Q: The target is a bacterial PilZ domain-containing protein, with this sequence: MATLELINLHCHRKRDLTGKDEPRIKVDGVVVWNGVMNKGDDLSLRPTSVEFEGDCQVILDEMHNQNPKQIGAAVTIRESGNPASLHFKTSGAWYEMTFEVAVSPPATTSARRSI

The binder is a nanobody, numbered sequentially along its chain, and starts as: QVQLQESGGGLVMTGGSLRLSCAVSGRTSIVKSAAWFRQAPGKEREFVSGMRLSDGSTYSADSVKDRFTISRDKTKNTVYLQMNSLKPEDTAVYYCAAAAVPITSGWGSEDLYAYWGQGTQVTVSS

Folding the sequences together gives this model.
């Protein structure tokens, strides 16, 4: 069992030449963060965290007219041996995400918190 | 790892009221927003009403905002849709949906919602 903690998203280059980008971060197909960004922005992703076993797939989408468009390739995060940051890059867009991975024994987090 | 179960649908006369329930179970702590969608026969599924669970703020589609109210009971892990002044055009299957993000905009984007219920039928007769 491991916890992926998302820390910062930086926009080096946005996909849309006019207006702001609407990036979404998906982990194993689940949107875990979304925002609005311009070139040069840094946004804190805290306190976004996701539990996973073994590895997980991270995707960055940018919303265009309510349709998601993936920026670059999906990136695999593992319990160890990860790069310092993830890059989501095409010829027209480039985002960089920082993160941490904490590995723990299988400890049960209480699921008793209400919605 | 989150399960949603709707209940409370049925047949009601024009002008009547119903309250739908959505029981949330499983890893409920990861659910940050909840919403109701509906799909009438032959139409695209559409957003009805939603709640950001962190602060309880709500947003409803213009067509229902004066008549429908989303709410929750934290102790029962249940989200509700109170539907008043029902009209025949409200006839649809109503779905509960949940997101792992606190939604602030784009409530109608189904991409945001990782978890969906099976739906409950609401029929409003003349």
């Amino acid at each position: 069992m491991a916890t992926l903690e998302l820390i910062n998203l930086h926009c080096h280059r946005k996909r849309d030449l006019t207006g702001k980008d609407e990036p979404r971060i998906k982990v194993d197909g689940v949107v875990v963060w979304n925002g609005v960004m311009n070139k040069g922005d840094d946004l804190s992703l805290r306190p976004t965290s996701v539990e996973f076993e073994g590895d997980c797939q991270v995707i960055l989408d940018e919303m265009h007219n309510q349709n998601p468009k993936q920026i670059g390739a999906a990136v695999t995060i593992r319990e160890s041996g990860n790069p310092a940051s993830l890059h989501f890059k095409t010829s027209g867009a480039w985002y960089e995400m920082t993160f941490e991975v904490a590995v723990s024994p299988p400890a049960t987090t209480s699921a008793r918190r209400s919605i | 790892q989150v399960q949603l179960q709707e209940s409370g649908g049925g047949l009601v006369m024009t002008g009547g009221s119903l309250r739908l329930s959505c029981a949330v179970s499983g890893r409920t702590s990861i659910v940050k927003s909840a919403a109701w969608f509906r799909q009438a026969p032959g139409k695209e599924r559409e957003f009805v009403s939603g709640m950001r669970l962190s602060d309880g703020s709500t947003y409803s589609a213009d067509s229902v905002k004066d008549r429908f109210t989303i709410s929750r009971d934290k102790t029962k892990n249940t989200v509700y849709l109170q539907m008043n002044s029902l009209k025949p055009e409200d006839t649809a299957v109503y779905y509960c949906a949940a997101a792992a993000v606190p939604i602030t905009s784009g409530w109608g984007s189904e991409d945001l919602y990782a978890y969906w219920g099976q739906g409950t039928q609401v029929t409003v007769s003349s």

Where is the site?

A: It spans target strand residues R24, V30 to W33, E51 and P68, plus the tail ending at I115. The binder's CDR3 loop lies against the strands, while CDR1, CDR2 and the framework meet the tail. Every structure and outcome here comes from computed predictions, not measurements.

Q: Does the replacement D111W, in CDR3, undermine what the starting design does well?

A: Yes, predicted binding falls sharply. Binder D111 forms salt bridges with target R24 and K26. Tryptophan trades that charge for bulk, and the candidate has no reliable pose.

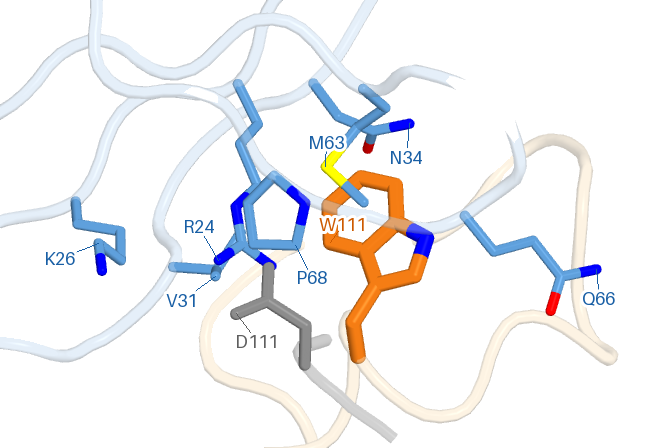
D111W near target R24, K26 and P68, with the old side chain gray, the new one orange and target residues blue. These views use one predicted model apiece and draw its polar contacts as dashes; some don't hold up in repeat predictions, and the text doesn't count them.

Q: Do T28L in CDR1 and S109Y in CDR3 render the binder less effective?

A: Yes, it is predicted to be less effective. Binder T28 rests against target I115, and binder S109 hydrogen-bonds to target R24. The candidate's placement is uncertain, and neither replacement can be blamed alone.

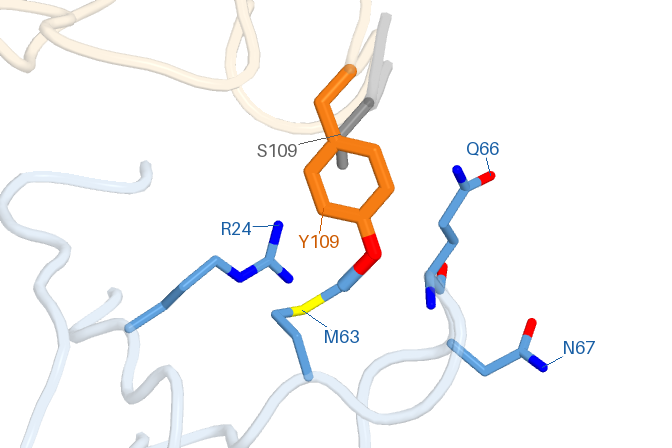
S109Y near target R24, M63 and Q66.

Q: Would V101A with P102A, both in CDR3, make a stronger or weaker candidate?

A: Much stronger, the predictions say, and it becomes the running best. Binder A101 keeps valine's contacts with target V31, V32 and W33, while binder A102 grazes target N34, where proline had no steady contact. Binder S105 gains a backbone hydrogen bond to N34. Binder D111 loses its salt bridge to target K26 but escapes the like charge of target D61. The loop may settle differently, though neither alanine earns separate credit.

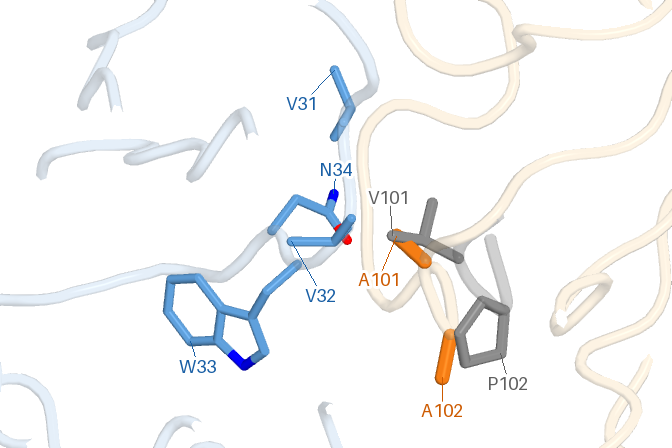
V101A and P102A beside target V31 to N34.

Q: Does S105R, in CDR3, undermine the running best?

A: Yes, severely in the predictions. Serine makes the backbone bond to target N34, whereas arginine leaves no trustworthy pose. A long, charged side chain may fit poorly here.

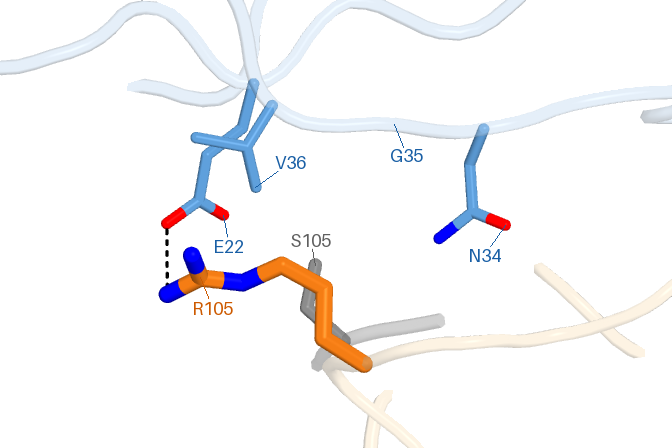
S105R near target E22, N34 and V36.

Q: Do R27P in CDR1 and D111P make binding less effective?

A: Yes, far less, as modelled. Binder R27 forms a salt bridge with target E51, while binder D111 now only brushes target R24, V31 and P68. Prolines remove both charges and constrain the backbone, but the pose is unresolved and their effects cannot be separated.

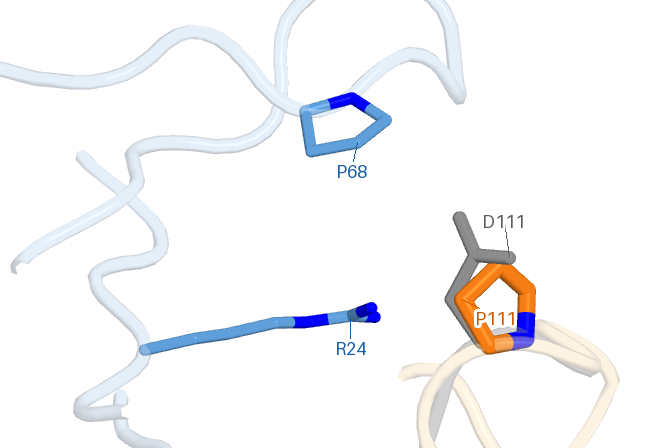
D111P, laid onto the earlier design's pose, near target R24 and P68.

Q: Would the CDR3 replacement Y115V bind more strongly or more weakly?

A: Far more weakly, by prediction. Tyrosine just reaches target V30, and valine makes no lasting contact. So small a loss does not explain the drop.

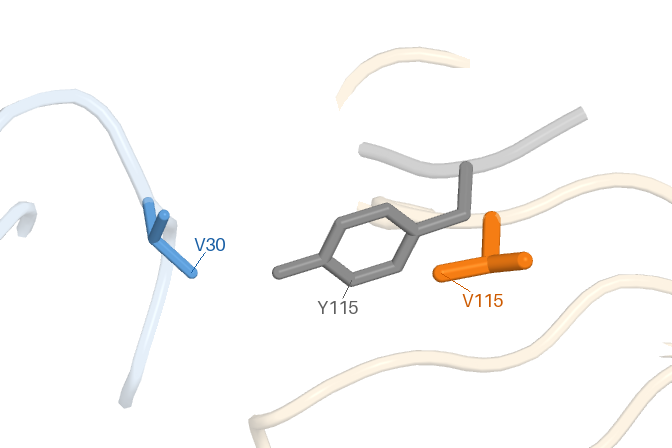
Y115V near target V30.

Q: Does T104Q, in CDR3, undermine what already works?

A: No, it builds on it, improving predicted binding, and joins the running best. Threonine only skims target N34 and G35. Glutamine lies against N34 and makes a backbone hydrogen bond to it, so its longer polar side chain may help seat the loop.

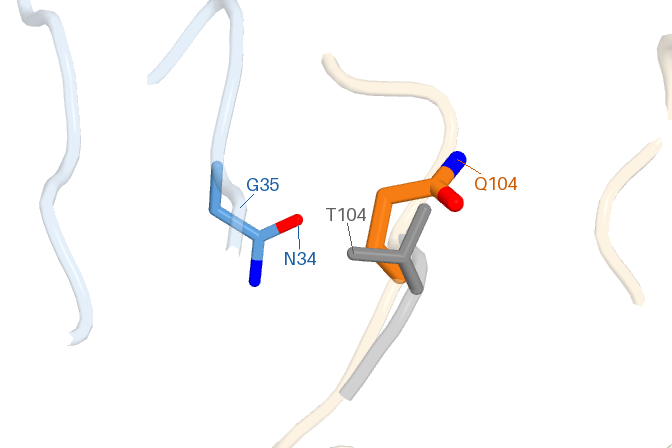
T104Q beside target N34 and G35.

Q: Does D111Y render the binder less effective?

A: Yes, computed binding is much worse. Tyrosine replaces aspartate's light contacts by pressing against target R24 and M63. However, binder S109 and L112 lose their hold on R24, and binder A114 leaves target V30. The ring seems to displace its neighbours.

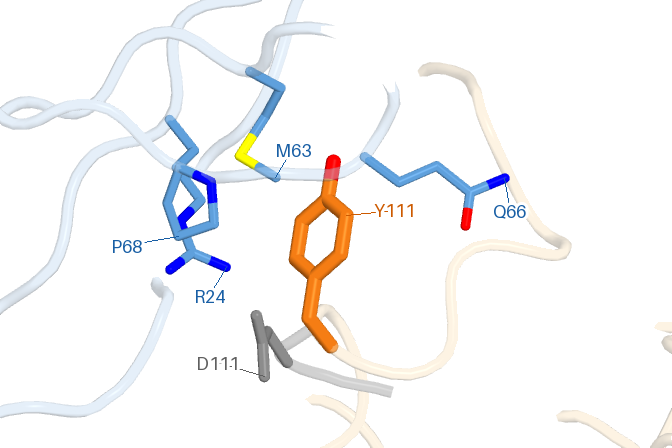
D111Y near target R24, M63 and P68.

Q: Would L112V, in CDR3, be a stronger or weaker candidate?

A: Much weaker, as predicted. Leucine sits against target R24 and N34, and the valine candidate cannot be placed with confidence. Valine may be too short to reach them.

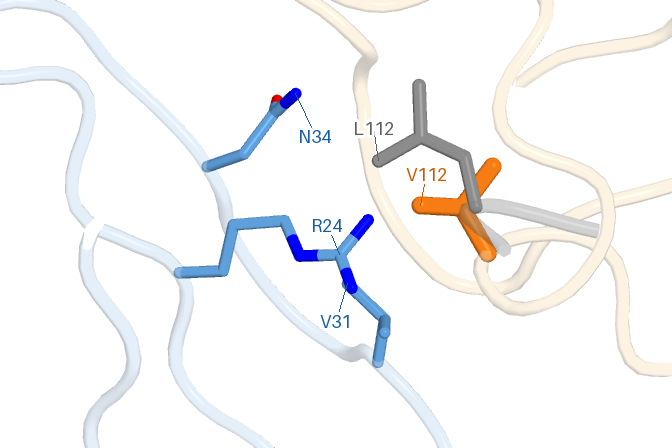
L112V near target R24, V31 and N34.

Q: Do V31A in the binder's CDR1 and L112W undermine the running best?

A: Yes, the expected loss is large. Binder V31 contacts target I115, and binder L112 contacts target R24 and N34. Alanine might leave a gap, or tryptophan might crowd the interface, but no dependable pose emerges and neither is isolated.

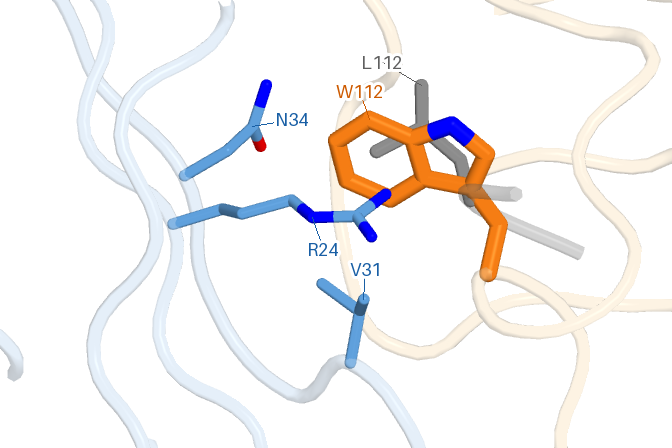
L112W near target R24, V31 and N34.

Q: Do S29D in CDR1 and A114G in CDR3 leave the binder less effective?

A: Yes, modelled binding declines. Aspartate retains only a trace of serine's contact with target R113, despite their opposite charges. Glycine loses alanine's packing against target V30. Either could matter.

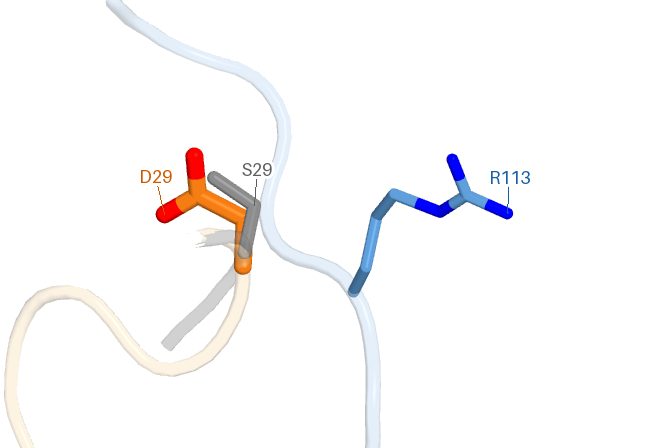
S29D beside target R113.

Q: Would I103K, in CDR3, strengthen or weaken the candidate?

A: It is predicted to weaken it greatly, leaving the pose in doubt. Isoleucine hardly meets target N34, so direct contacts do not explain this.

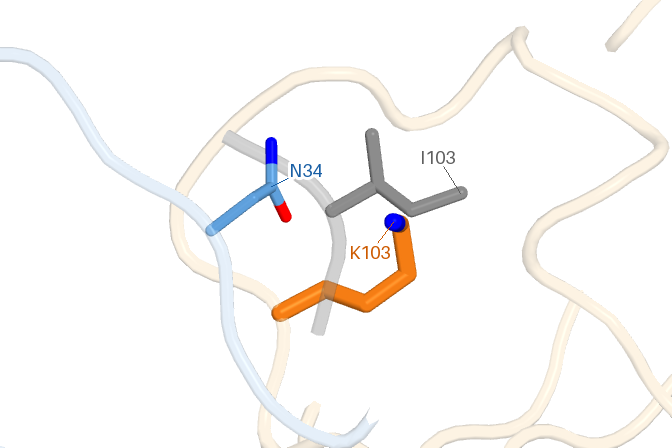
I103K near target N34.

Q: Does S105D undermine the running best?

A: Yes, predicted binding drops. The backbone bond to target N34 survives, but binder Q104 stops packing against that residue. Repulsion from nearby target E22 might shift the loop.

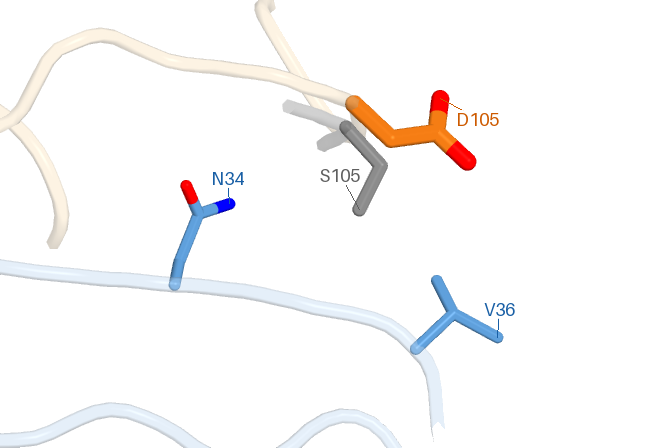
S105D near target N34 and V36.

Q: Does A102G render the binder less effective?

A: Yes, according to the predictions. Both residues touch target N34 lightly, but binder Q104 again loses its packing there. Glycine's flexibility may loosen the loop.

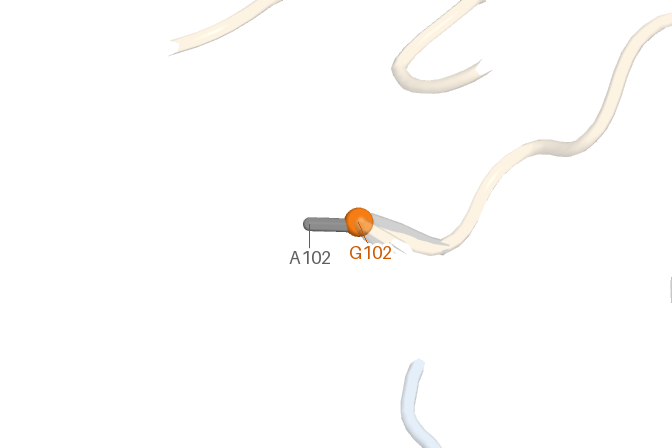
A102G, with no target residue close enough to be drawn.

Q: Would S109E be a stronger or weaker candidate?

A: Far weaker, as computed. Serine hydrogen-bonds to target R24. Glutamate could in principle pair with arginine, yet no convincing pose results. The position may need a small side chain, which would also fit the candidate containing S109Y.

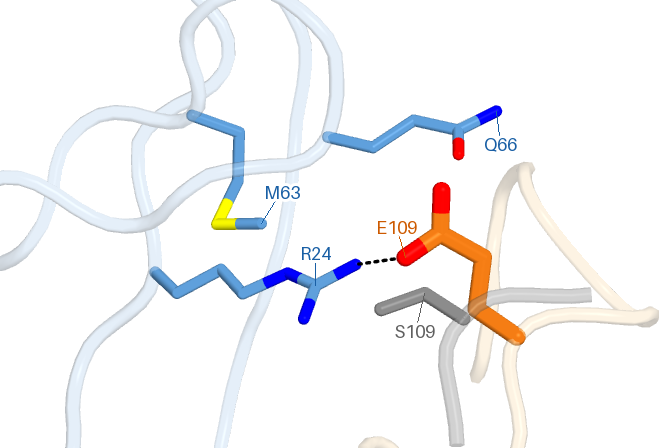
S109E near target R24, M63 and Q66.

Q: Do T28L and S105V together undermine what the running best does well?

A: No, they build on it, with better predicted binding, and both are carried forward. Binder T28 by now hydrogen-bonds to the backbone of target R113; leucine instead nestles against target R113, S114 and I115. Binder V105 keeps the backbone bond to target N34 and adds packing with target E22 and V36. Both offer more nonpolar surface, though their contributions are not separated.

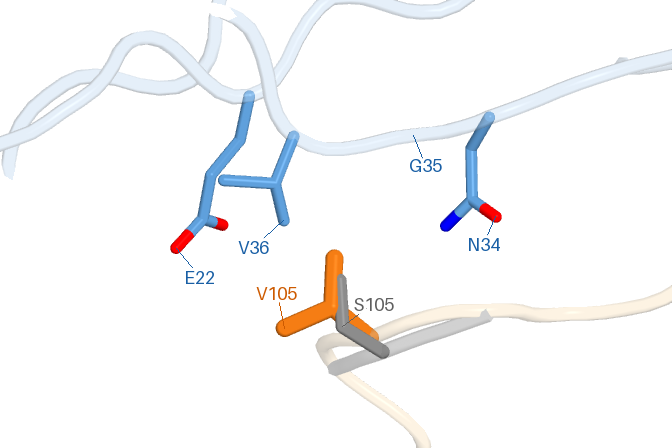
S105V beside target E22, N34 and V36.

Q: On this background, does D111Y make the binder less effective?

A: Yes, far less in the predictions. Aspartate still brushes target R24, V31 and P68, and with tyrosine the binder has no settled placement. An aromatic ring again appears too bulky.

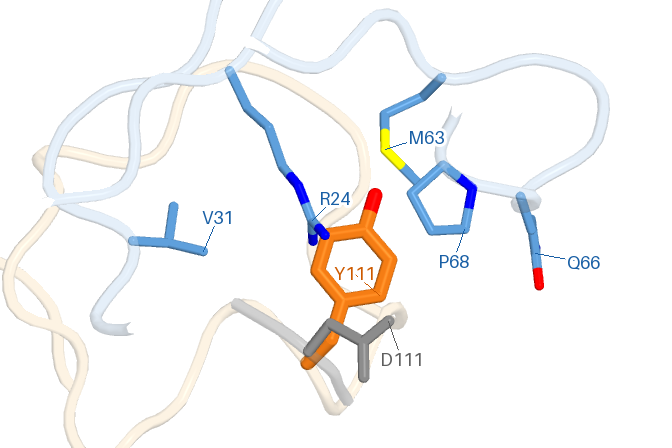
D111Y near target R24, V31, M63 and P68.

Q: Which design is best overall?

A: The one carrying T28L, V101A, P102A, T104Q and S105V. It is predicted to bind far better than the start, with a confidently modelled interface.

Its sequence is: QVQLQESGGGLVMTGGSLRLSCAVSGRLSIVKSAAWFRQAPGKEREFVSGMRLSDGSTYSADSVKDRFTISRDKTKNTVYLQMNSLKPEDTAVYYCAAAAAAIQVGWGSEDLYAYWGQGTQVTVSS

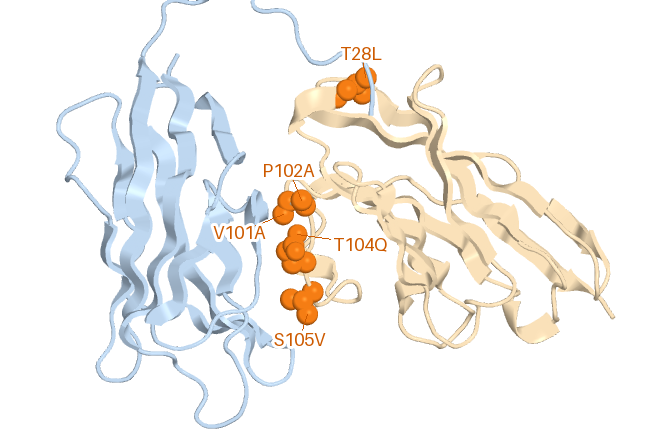
The final complex, with the target pale blue, the binder pale orange and side chains that differ from the start as orange spheres.

Q: What does this target want from a binder?

A: The predictions favor a CDR3 that follows target V31 to V36, with alanines at binder 101 and 102, glutamine at 104 and a compact, uncharged valine at 105. The last two make backbone hydrogen bonds to target N34. Around target R24, they favor the binder's small polar S109, its D111 and its aliphatic L112. Binder A114 covers target V30.

At the target's tail, the favored design packs with binder V24, L28, S29 and K74, while binder R72 and N77 hydrogen-bond to the backbone of target I115. Binder R27 supplies a positive charge for target E51.

In the binder, the predictions argue against aromatics at 111, charge at 105, glutamate at 109, glycine at 102 and shortening L112. They also favor keeping I103 and Y115, however little those residues touch the target.